Interviewer: A tryptophan on a strand marks this site on the bacterial molybdopterin synthase catalytic subunit.

The target reads: MRVRVQREDFDPGAEIAALTDGRTDIGAVVSFTGLVRARNEAAGVAAMTLEHYPGMTERELERIVAQAEDRWPLQGVRVIHRYGTLYPGDRIVLVVTASAHRAAAFEAADFLMDYLKTRAPFWKLEDREDGQTWVAARDSDDTAAERWRNTPPESA

The starting minibinder reads: NEAEEVVEEIVEYVSETSDDEEVIKLAEELAEEAAELIEERSGGDDPEEKAYLFNQVMREIMAKHSDKVLKLYNKDKEAFYRVIFMLYEYVLR

What is our evidence?

Designer: Every structure and outcome here is predicted, and none is measured. Each variant is compared with the parent sequence, the best design so far.

Interviewer: Binder Y88 rests against target M56 and hydrogen-bonds to E60. What does Y88K do?

Designer: It ranks far lower, with no dependable placement on the target. Lysine could pair with glutamate, but probably cannot replace the ring's broad surface.

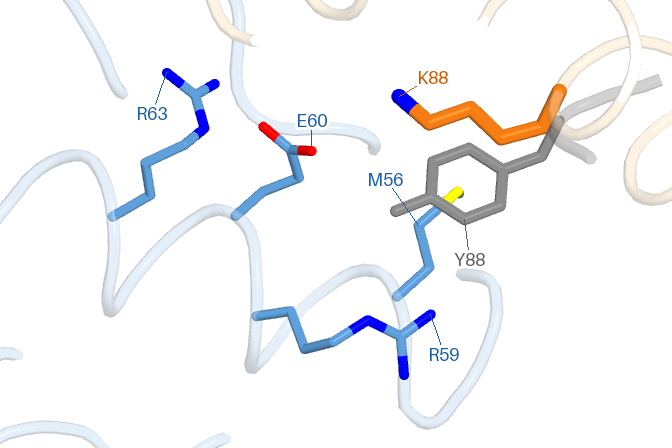
Y88K near target M56, R59, E60 and R63, with the old side chain gray, the new orange and target residues blue. These views use one predicted model apiece and draw its polar contacts as dashes; a bond that most other predictions lack is treated as absent in the text.

Interviewer: Binder L70 touches target L125 and Q132. How about L70M?

Designer: That variant ranks lower. Methionine keeps Q132 and reaches target W134 but leaves L125, suggesting that branched leucine fits this patch better.

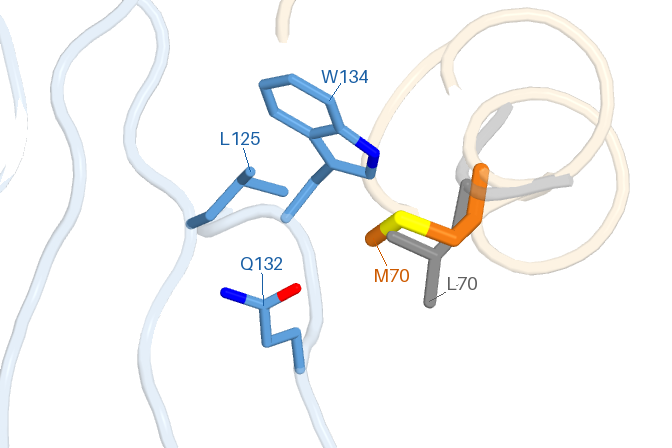
L70M beside target L125, Q132 and W134.

Interviewer: And S66N? The serine hydrogen-bonds to target T133 and the backbone of W134.

Designer: It ranks higher and becomes the parent sequence. Asparagine bonds to the target backbone at both Q132 and W134. Its amide can donate and accept hydrogen bonds, which likely suits a strand's edge.

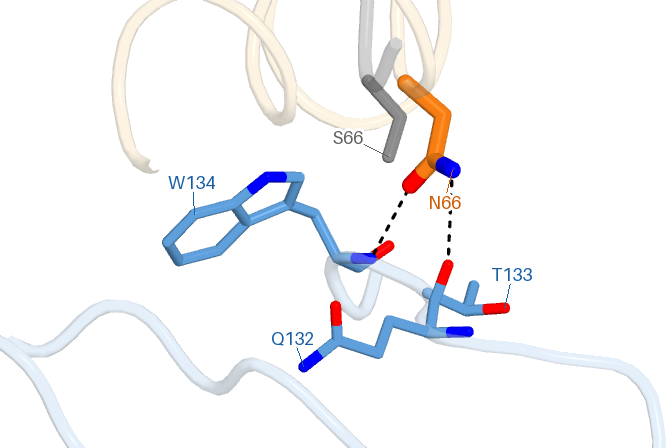
S66N beside target Q132, T133 and W134.

Interviewer: Take E48N, E49R, F85S and Y88L together. Both glutamates form salt bridges with target R119, while F85 meets target Y53, and Y88 meets M56 and E60.

Designer: The combination ranks far lower, and no reliable complex emerges. Losing two acids near target arginines and two rings could each hurt, but the effects cannot be separated.

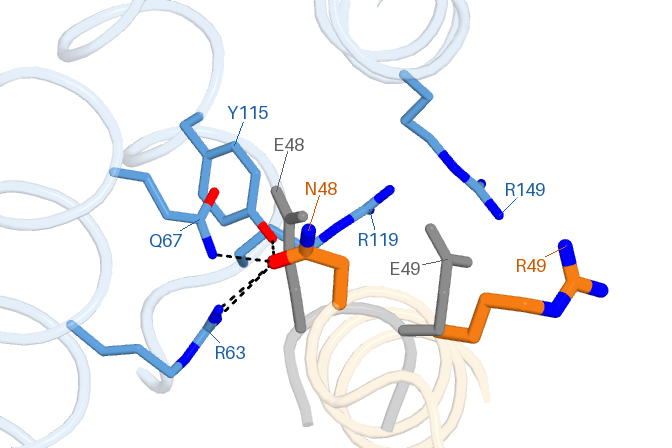
E48N and E49R near target R63, Q67, Y115, R119 and R149.

Interviewer: What about P47G, L70H, F80L and R82M? On the target, the proline touches R63, the leucine and phenylalanine touch W134, and the arginine hydrogen-bonds to Y53.

Designer: Together they rank far lower. Histidine adds hydrogen bonds to target Q132 and W134, and binder L80 still meets W134, but glycine loses steady contact and methionine only grazes Y53. No single swap can be blamed.

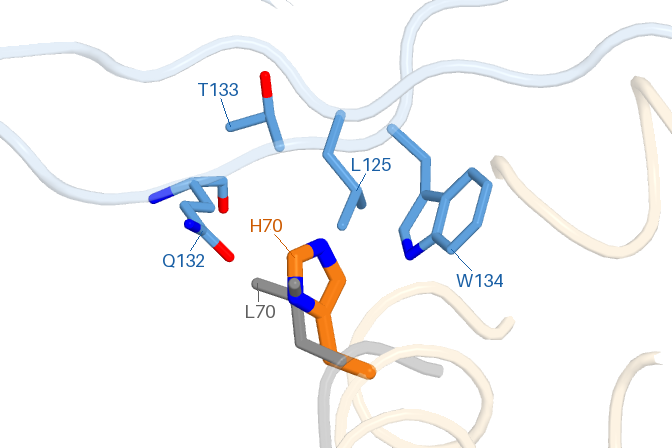
L70H beside target L125, Q132, T133 and W134.

Interviewer: Binder L70 currently lies against target L125, Q132 and W134. And L70S alone?

Designer: Serine ranks lower. It hydrogen-bonds to W134, which apparently does not repay the lost nonpolar contact.

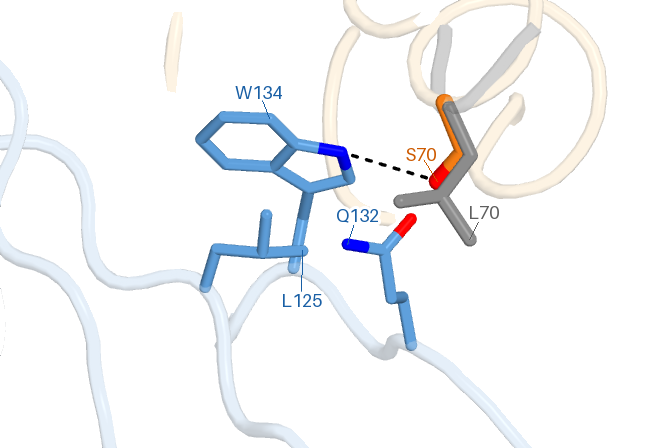
L70S beside target L125, Q132 and W134.

Interviewer: E48D shortens an acid that contacts target Q67, Y115 and R119. What happens?

Designer: This one ranks higher and is carried forward. Aspartate keeps those partners, adding a salt bridge to target R63 and a hydrogen bond to Y115. The shorter chain seems to position its charge better between the arginines.

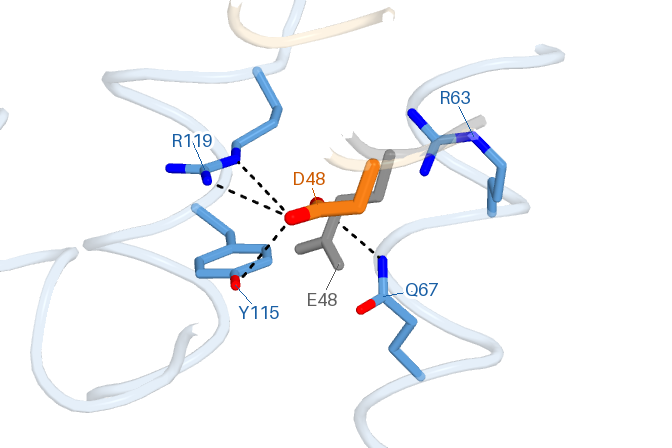
E48D among target R63, Q67, Y115 and R119.

Interviewer: Consider D46H, D48L, M58L and L70A. Besides that aspartate and L70, this changes binder D46, which grazes target N150, and M58, which touches target W123.

Designer: The variant ranks far lower. Histidine bonds to target Q67 and binder L58 keeps W123, but position 48 loses both salt bridges and alanine hardly reaches W134. Both losses plausibly contribute.

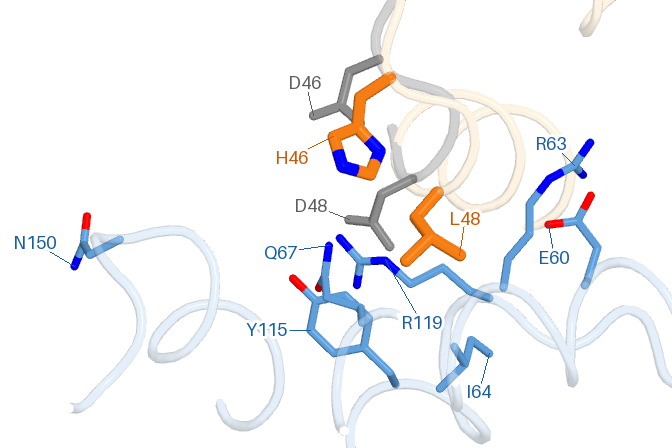
D48L and D46H near target R63, I64, Q67, Y115, R119 and N150.

Interviewer: Binder M62 lies against both target tryptophans, W123 and W134. How does M62K rank?

Designer: Far lower. Lysine still touches both rings, but burying a charge there is probably costly. Binder R59 also loses hydrogen bonds to the target backbone at K117 and A120.

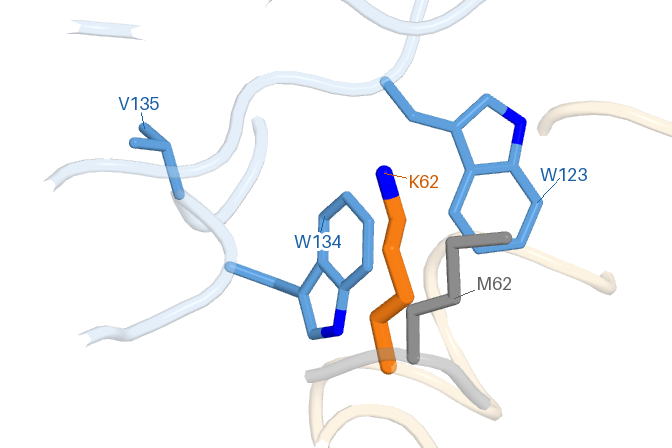
M62K beside target W123, W134 and V135.

Interviewer: What of D46N, R59Q, F85K and Y88K? Binder R59 bonds to the backbone of target K117, A120 and F122. D46 is peripheral, and the rings cover target Y53 and M56.

Designer: That set ranks far lower. Glutamine bonds to the backbone of target A137 instead, and asparagine has no steady partner. The lysines still reach Y53 and M56, with binder K88 pairing with target E60. The lost rings and arginine bonds may outweigh that gain.

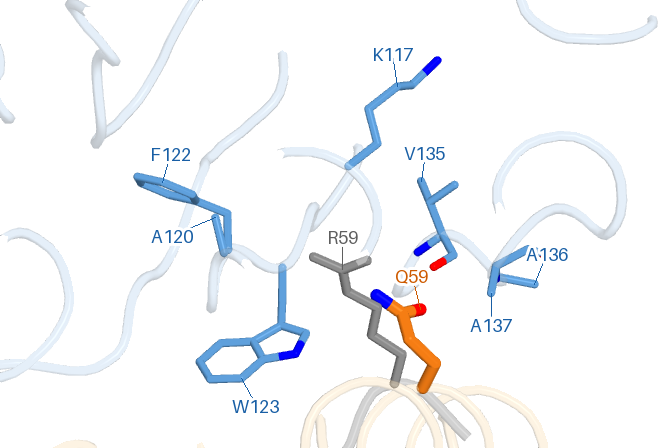
R59Q near target K117, A120, F122 and A137.

Interviewer: Back at the methionine against the two tryptophans, what does M62L do?

Designer: It ranks about level, so the parent sequence keeps methionine. Leucine touches both rings, suggesting that either nonpolar side chain serves.

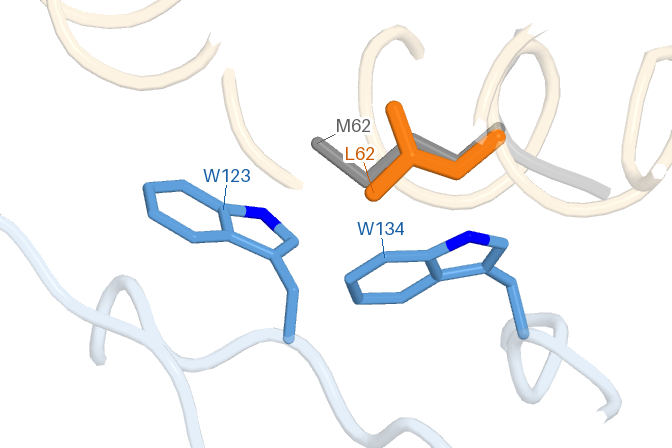
M62L beside target W123 and W134.

Interviewer: How about Y52Q, R59F, V69W and L70W? The tyrosine contacts target T118, R119 and D142, the arginine holds the target backbone, and the valine and leucine meet W134.

Designer: These rank far lower, without a trustworthy binding arrangement. Phenylalanine cannot make arginine's hydrogen bonds, and two added tryptophans may crowd the strand, though neither cause is isolated.

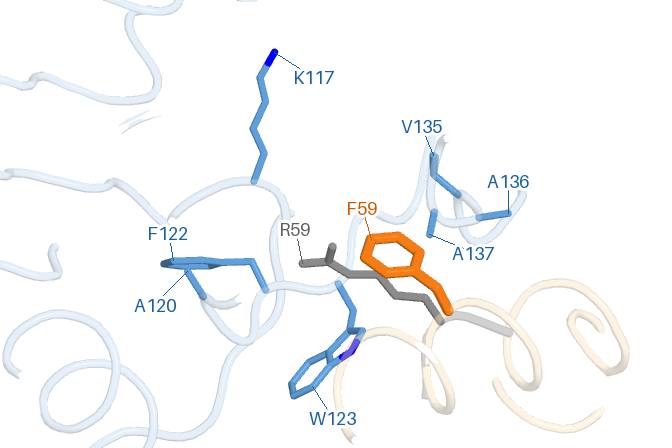
R59F, overlaid on the parent sequence's pose, near target K117, A120, F122 and A137.

Interviewer: Binder V69 touches target W134. And V69T?

Designer: The ranking is essentially unchanged, and valine stays. Threonine keeps the contact, presumably because its shape is similar.

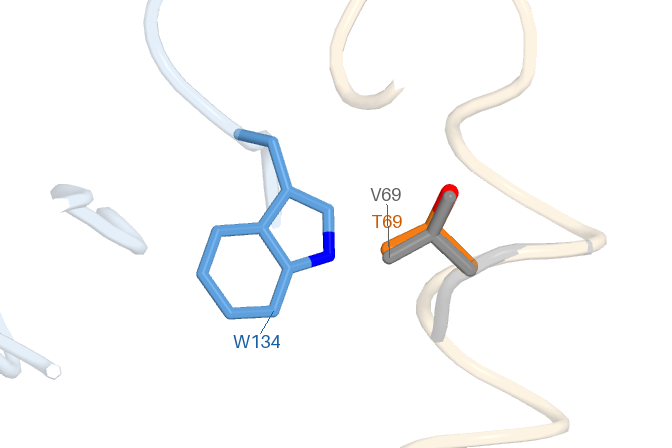
V69T beside target W134.

Interviewer: Take D48S, N66F, Y81N and R82P. On the target, the aspartate bridges R63 and R119, the asparagine holds the strand backbone, the tyrosine contacts E51 and Y53, and the arginine brushes Y53.

Designer: This variant ranks far lower. Serine keeps only target Q67, phenylalanine lies on the strand without bonding, and binder N81 loses E51. Proline still brushes Y53 but may distort its helix, so several causes are possible.

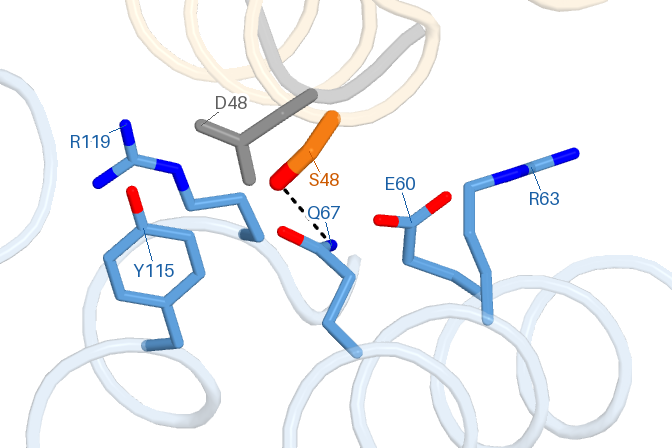
D48S near target R63, Q67, Y115 and R119.

Interviewer: Consider Q56R, Y81L, I84M and F85Y. The glutamine hydrogen-bonds to target D142 and the tyrosine to E51, while the isoleucine touches W123 and the phenylalanine Y53.

Designer: The group ranks higher, and all four swaps are kept. Arginine forms salt bridges with target D139 and D142, methionine keeps W123, and the new tyrosine spans Y53 and M56. Leucine gives up the bond to target E51, which now pairs with binder K77. Better charge matching may help, but no swap earns the credit alone.

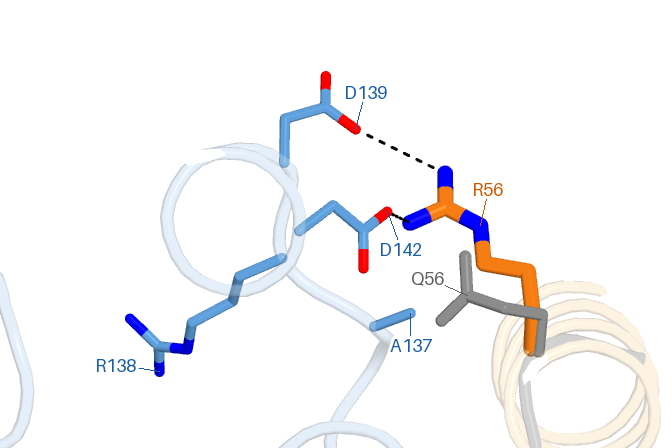
Q56R near target A137, R138, D139 and D142.

Interviewer: Which design is best overall?

Designer: That one, carrying E48D, Q56R, S66N, Y81L, I84M and F85Y. It ranks far higher than the start, with a confidently predicted interface.

It reads: NEAEEVVEEIVEYVSETSDDEEVIKLAEELAEEAAELIEERSGGDDPDEKAYLFNRVMREIMAKHNDKVLKLYNKDKEAFLRVMYMLYEYVLR

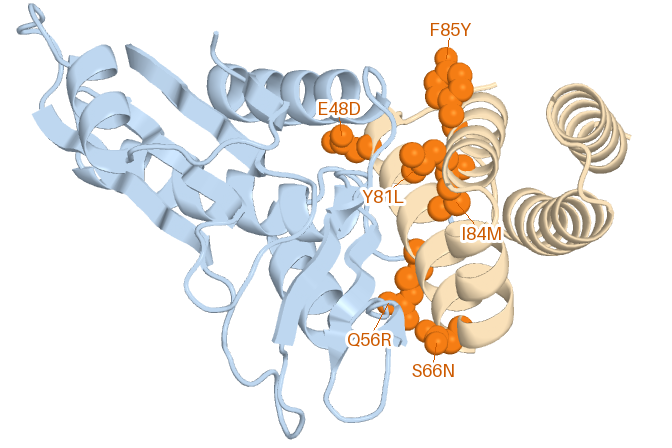
The final complex, with the target pale blue, the binder pale orange and side chains changed from the start as orange spheres.

Interviewer: So what does this target want from a binder?

Designer: The predictions favor nonpolar cover for target W123, W134 and L125, with methionine or leucine at binder position 62 and leucine at 70. Position 69 accepts valine or threonine. Around that center, they favor asparagine at 66 and arginine at 59 to hydrogen-bond with the target backbone, and aspartate at 48 facing target Q67 and the nearby arginines. Arginine at 56 and aromatic rings at 85 and 88 complete the interface, although the evidence for 56, 59 and 85 comes only from combined swaps.

They disfavor lysine at binder positions 62 and 88, methionine or serine at 70, and combinations that remove the acid at 48 or the backbone bonds from 59.